# Side-chain changes in a minibinder against a DUF3887 protein

The target was a DUF3887 domain-containing protein from Cyanophyceae.

Target sequence: MKPVLPLILLMLLTAPAVNIQPAQAQAETPTNDPALEALSLSPLDLNRAKNQARQFAERLNGGLQTYRAEPSMHGPSAESPYRVTEAGQLEFNFFGRAPGASNYTIETVIVVDPDTWELDMIYNGAIRPRDDSEG

Starting minibinder, the first reference: MIKRYKIARVTFSDGEPVLNADVEFDTDTNVLTVRYTDADGEPRTVRARVKPQYADEAEQILRASDGREDPDDPNSEPDLYGLEEVAQ

Structure prediction before any mutation:
Amino acid sequence: MKPVLPLILLMLLTAPAVNIQPAQAQAETPTNDPALEALSLSPLDLNRAKNQARQFAERLNGGLQTYRAEPSMHGPSAESPYRVTEAGQLEFNFFGRAPGASNYTIETVIVVDPDTWELDMIYNGAIRPRDDSEG
Amino acid sequence: MIKRYKIARVTFSDGEPVLNADVEFDTDTNVLTVRYTDADGEPRTVRARVKPQYADEAEQILRASDGREDPDDPNSEPDLYGLEEVAQ
Repeated sequence: MKPVLPLILLMLLTAPAVNIQPAQAQAETPTNDPALEALSLSPLDLNRAKNQARQFAERLNGGLQTYRAEPSMHGPSAESPYRVTEAGQLEFNFFGRAPGASNYTIETVIVVDPDTWELDMIYNGAIRPRDDSEG
Repeated sequence: MIKRYKIARVTFSDGEPVLNADVEFDTDTNVLTVRYTDADGEPRTVRARVKPQYADEAEQILRASDGREDPDDPNSEPDLYGLEEVAQ
């Protein structure tokens, strides 16, 4: 028996007040994001960009035998950790870890240009300390 | 209704990439069935269910990826949503 794990993390449950209605509107970034619409970008474009960024991070970090991106880079593209930059590009900021590890160890920031589909790696390394505004 | 796709690359969370898969999507149950041949030449079948709120987009992404041959092209990999484990 092969316990192939097709299981996407059951983290489809929502960030609470950050997104949504609890049961049905799970994402705080719905598929009709105005920034994507202003750039004439579709969910297909966002899916492509997410996959491109994730696959690049996988190559940067030694391949799938040593690296797995966080589940949000495998789930709904509208819920992926993207933002639209002022230059109209798609920036992904996400964590990664060794397969099966309980702790993330790698932070990756990649910008995808949806006009050329070129990537720019902004950061890939140890998870950076966050400014603590909450004490 | 069963819709069928030829997908060059599928990656599930925490899984190995699956290459040259035959994917069936049952639009009545939202169950995906992924069939492929593993590296040892053995046939494999994996099933998952797409949550209803993501079913339309999953079909759109599968359709856009269907028939693409280059597994290193990001458009060849549908990144499917909201999958739940189902009985195999």

All structures and effects on binding described here came from computed models of the complex, and none was measured.

## 1. P to Q at position 74

Changing P to Q at binder position 74 was predicted to be harmful. This loop proline had rested against target Q52 and made a backbone hydrogen bond to target N51. The variant could not be placed reliably on the target, perhaps because the ring had helped shape the loop.

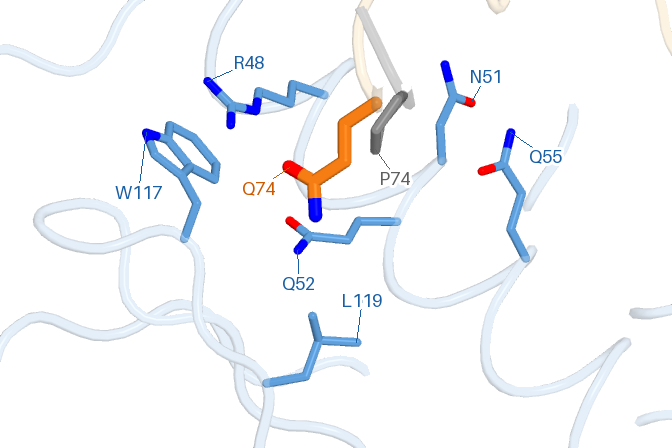
P to Q at position 74, overlaid on the reference pose near target R48, N51 and Q52, with the old side chain gray, the new one orange and target residues blue. Throughout, dashed lines are the polar contacts of just the one model drawn; the text counts only contacts that most of the models share.

## 2. S to N at position 13

The variant with S to N at position 13 came out behind in the prediction. The loop serine had only grazed target L5, P71 and H74. Asparagine gave no dependable binding arrangement, and those faint contacts did not explain why.

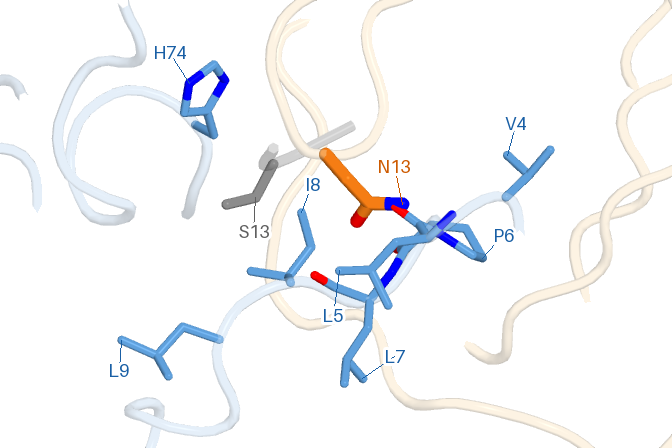
S to N at position 13, overlaid on the reference pose near target L5 and H74.

## 3. D to M at position 79

Changing D to M at position 79 was expected to reduce affinity. This strand residue had hydrogen-bonded through its backbone to target N47, whereas the variant's placement was uncertain. A nonpolar side chain may have been ill suited to the nearby target K50, N51 and R54.

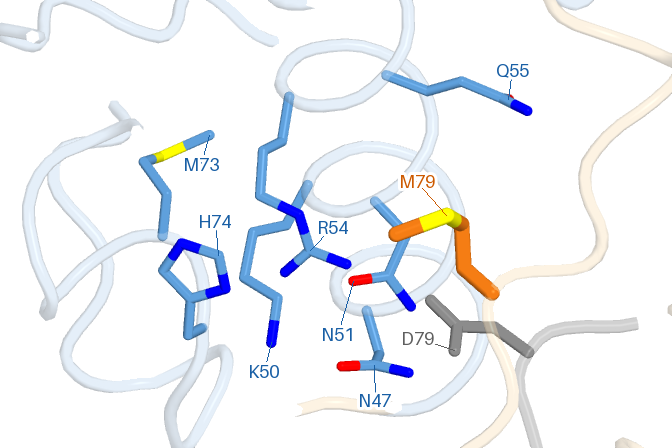
D to M at position 79, with target N47, K50, N51 and R54.

## 4. R to Y at position 9

With R to Y at position 9, the binder was predicted to bind more weakly. The strand arginine had lain against target Q55 and formed a salt bridge with target E58. Tyrosine lacks the charge for that pairing, which may be why no well-defined complex emerged.

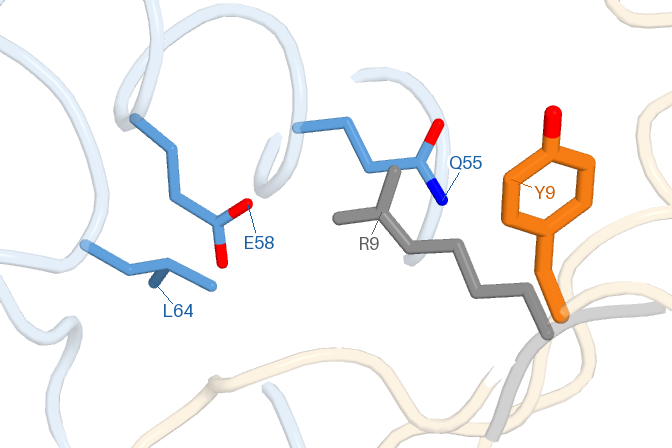
R to Y at position 9, overlaid on the reference pose near target Q55, E58 and L64.

## 5. R to I at position 47

The change of R to I at position 47 was predicted to be damaging. This strand arginine had made no lasting contact with the target, so the interface offered no explanation for the variant's uncertain placement.

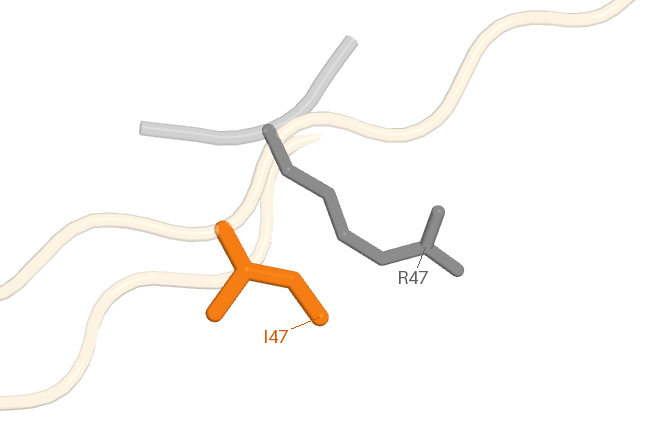
R to I at position 47, with no target residue close enough to be drawn.

## 6. D to E at position 38

Changing D to E at position 38 came out behind in the prediction, leaving the starting design as the reference. The strand aspartate had no regular partner on the target. Glutamate preserved the charge yet gave no reliable complex, for reasons the contacts did not reveal.

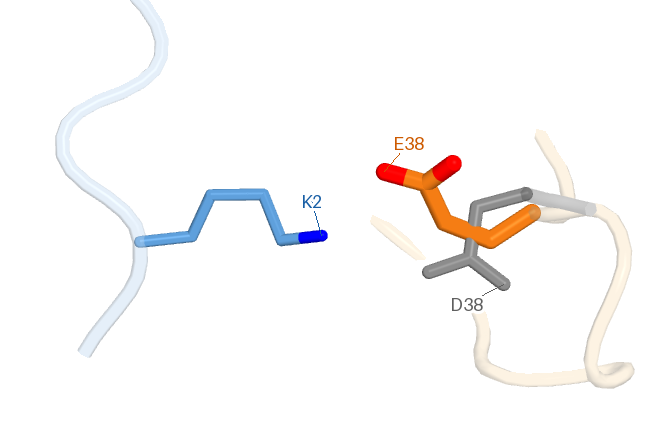
D to E at position 38, overlaid on the reference pose near target K2.

## 7. A to Y at position 58

Changing A to Y at position 58 was expected to enhance affinity greatly. Where the helix alanine had lacked a steady contact, tyrosine packed against target P76. The binder also shifted: its Y54 met target E79, and its E57 gained hydrogen bonds to target S77, including the backbone. Aromatic rings pack well against proline, and this pairing plausibly seated the helix. The variant became the reference.

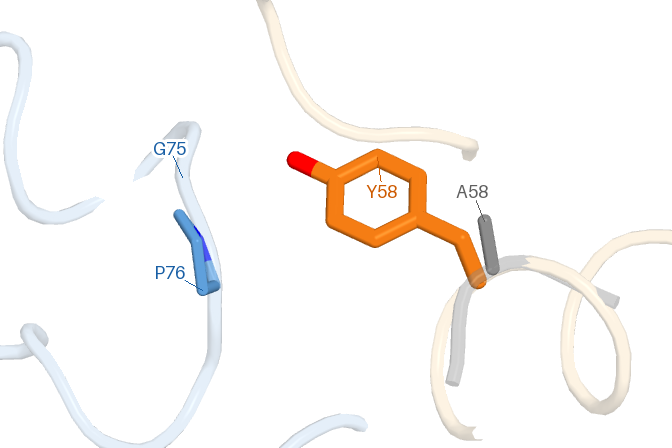
A to Y at position 58, with target G75 and P76.

## 8. G to L at position 15 and Y to Q at position 58

Together, G to L at position 15 and Y to Q at position 58 were predicted to be very harmful. The loop glycine had made a backbone hydrogen bond to target R68, and the tyrosine had covered target P76. The variant had no trustworthy placement. Losing glycine's backbone freedom, the aromatic ring or both could have been responsible.

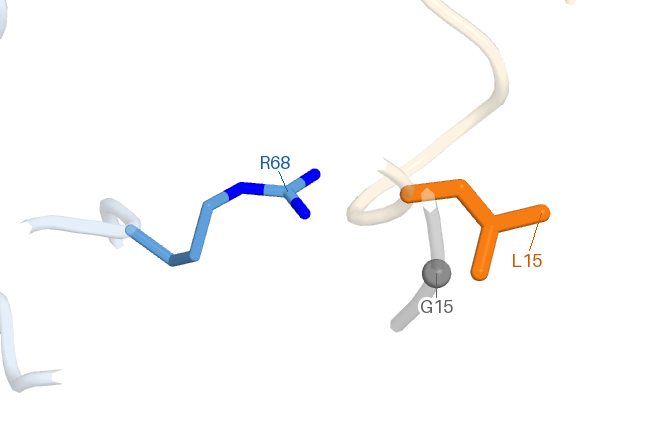
G to L at position 15, with target R68.

## 9. I to E at position 61 and P to I at position 71

The variant combining I to E at position 61 with P to I at position 71 was predicted to bind far more weakly. The helix isoleucine had packed against target L44 and N47, while the loop proline had only brushed target Q55. The new complex was poorly defined. Charge beside target L44 was a likely liability, although the changes were not tested separately.

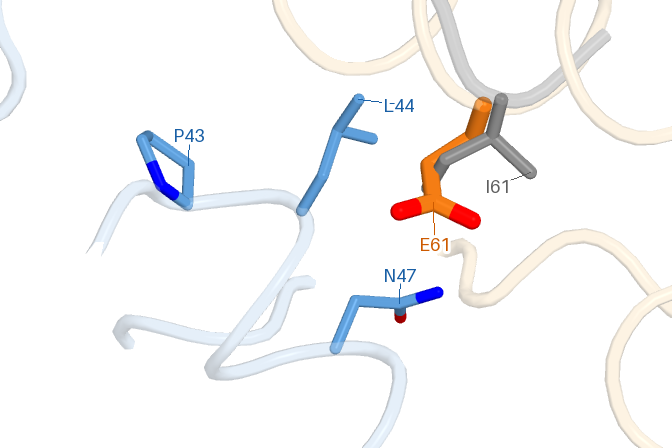
I to E at position 61, overlaid on the reference pose near target P43, L44 and N47.

## 10. D to E at position 14 and Q to F at position 60

Pairing D to E at position 14 with Q to F at position 60 was expected to reduce affinity sharply. The loop aspartate had formed a salt bridge with target R97, and the helix glutamine had scarcely reached target L44. No dependable arrangement remained. The longer acid may have fitted poorly, but the phenylalanine could equally have contributed.

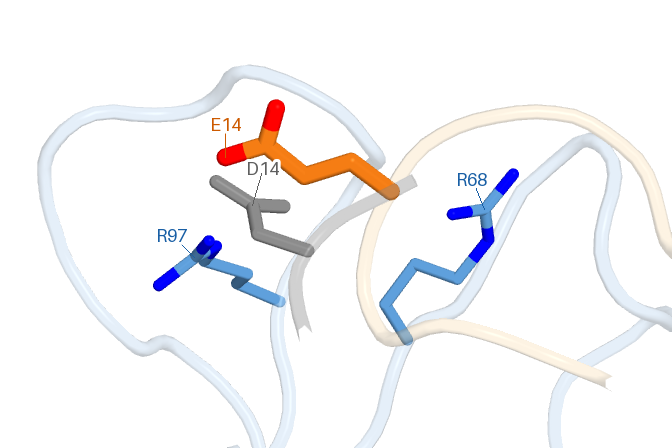
D to E at position 14, overlaid on the reference pose near target R68 and R97.

## 11. D to Q at position 79

The change of D to Q at position 79 was predicted to be helpful. In the reference, the aspartate had only skimmed target N47, N51 and R54, and glutamine remained in marginal contact with the two asparagines. These contacts did not account for the gain. The variant, still carrying Y58, became the reference.

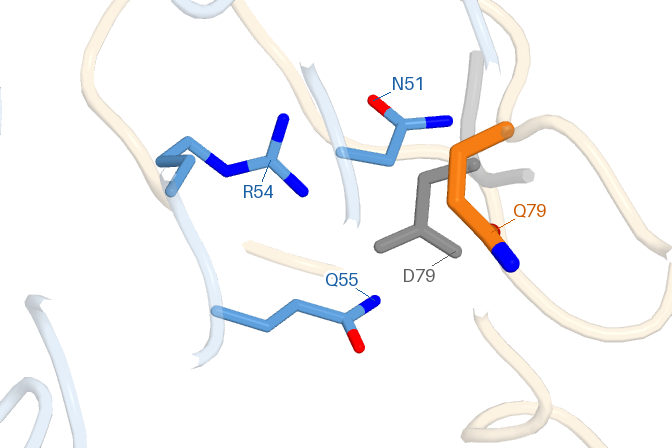
D to Q at position 79, with target N51, R54 and Q55.

## 12. P to L at position 78 and Q to D at position 79

With P to L at position 78 and Q to D at position 79, the binder came out ahead in the prediction and became the reference. Neither residue at strand position 78 engaged the target steadily. In place of glutamine's light contacts, however, the restored aspartate formed salt bridges with target K50 and R54 and packed against target H74. Binder A64, E77 and Y81 gained packing against target L44, N51 and P71, respectively.

Only L78 distinguished this design from variant 7, in which the same aspartate had been loosely engaged. Removing proline's constraint may therefore have let the strand present its acid to the target's basic patch.

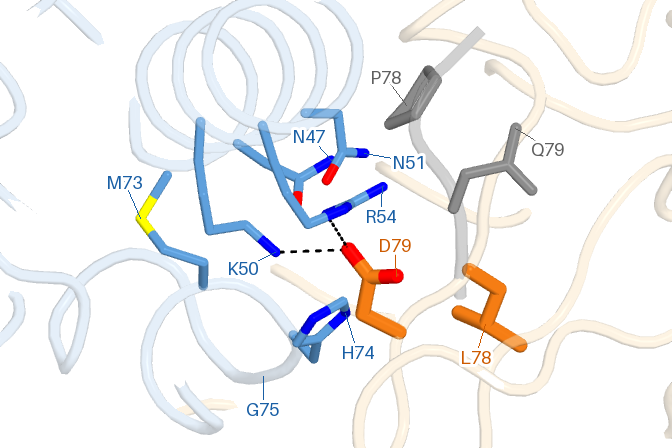
Q to D at position 79 and P to L at position 78, with the old binder overlaid on the new pose near target K50, R54 and H74.

## 13. Y to A at position 58 and E to P at position 77

Changing Y to A at position 58 along with E to P at position 77 was predicted to be damaging. Alanine gave up the packing against target P76. In the strand, proline still touched target N51 but lost glutamate's salt bridge to target R54 and hydrogen bond to target Q55. Binder R9 also lost its bridge to target E58, along with its closeness to the like-charged target R54. Either change could have caused the decline.

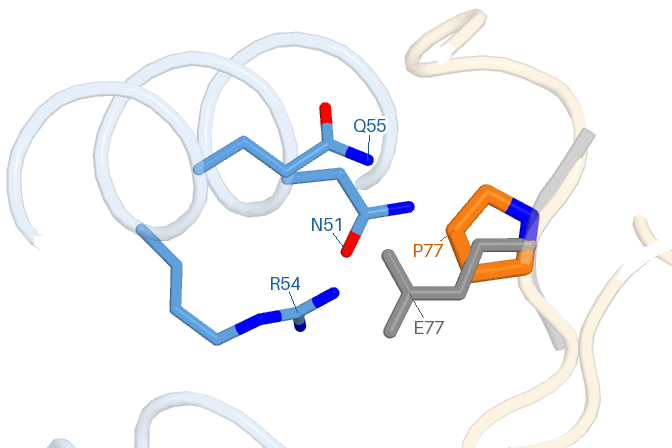
E to P at position 77, with target N51, R54 and Q55.

## 14. D to W at position 14

The variant with D to W at position 14 was predicted to bind more weakly. The backbone hydrogen bond to target R68 survived, but the salt bridge to target R97 did not. The binder shifted, its E57 leaving target P43 and its Y81 losing a backbone-to-backbone hydrogen bond with target H74. A small acid apparently suited this loop better than a bulky, neutral ring.

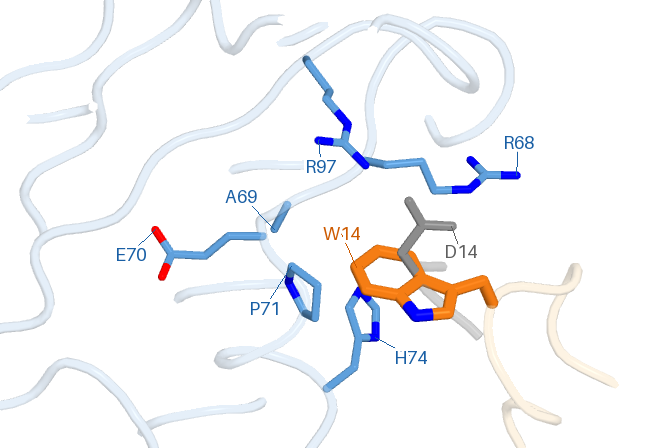
D to W at position 14, with target R68, H74 and R97.

## 15. T to D at position 11 and D to G at position 72

The combination of T to D at position 11 and D to G at position 72 was predicted to be tolerated, with no clear gain, and was not carried forward. The strand threonine had packed against target H74. In a shifted pose, aspartate hydrogen-bonded to that histidine and formed a salt bridge with target R54, but also approached target E58, so attraction and repulsion may have cancelled. Loop position 72 stayed at the fringe of target Q55.

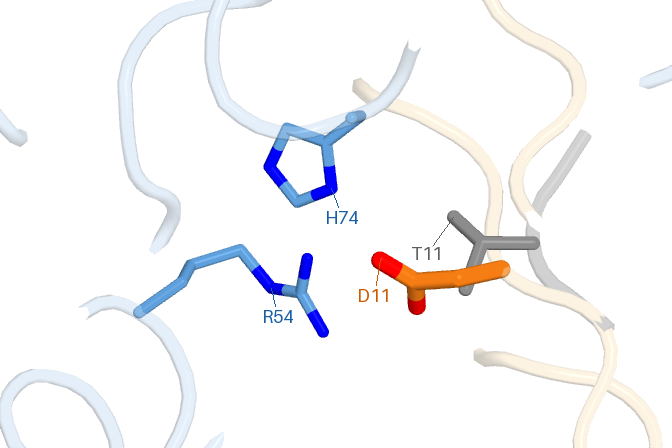
T to D at position 11, with the old binder overlaid on the new pose near target R54 and H74.

## 16. P to S at position 74

Changing P to S at position 74 was expected to reduce affinity. Serine kept the contacts with target N51 and Q52 but lost the packing against target R48. Target H74 gained a hydrogen bond with binder D79 and lost its backbone bond with binder Y81. As variant 1 had suggested, proline probably supplied both loop shape and packing surface.

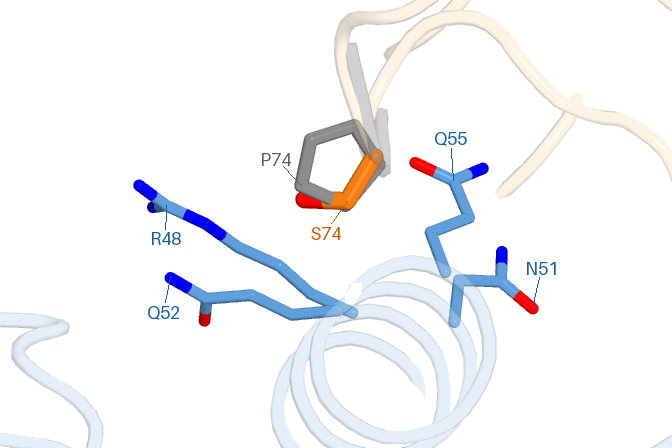
P to S at position 74, with target R48, N51 and Q52.

## The final design and what the target favored

Variant 12 was the best design and came out far ahead of the start in the prediction, with a confidently modelled interface. It retained A to Y at position 58 and P to L at position 78.

Final sequence: MIKRYKIARVTFSDGEPVLNADVEFDTDTNVLTVRYTDADGEPRTVRARVKPQYADEYEQILRASDGREDPDDPNSELDLYGLEEVAQ

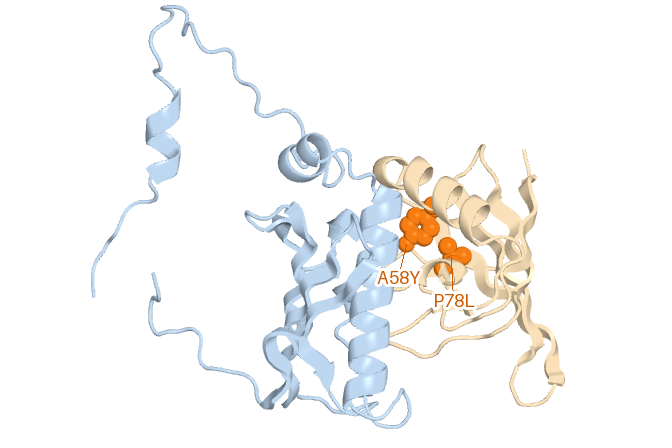
The final complex, with the target pale blue, the binder pale orange and side chains that differ from the start as orange spheres.

On the binder's helix, the predictions favored an aromatic ring at position 58 against target P76, supported by Y54 and by hydrogen bonds from E57 to target S77. Nonpolar side chains at positions 61 and 64 lay against target L44. Elsewhere, the preferred design matched charges: binder R9 with target E58, binder D14 with target R97, and binder E77 and D79 with the basic patch of target K50 and R54. Binder T11 and Y81 both packed against target H74.

The models preferred proline at binder position 74 but leucine at 78, and the acid at 79 formed its salt bridges only with that leucine present. They disfavored aromatic replacements for the charges at positions 9 and 14, methionine at 79 and, less certainly, charge at 61. Even positions 13, 38 and 47, with little or no target contact, were predicted to suffer from the changes tried.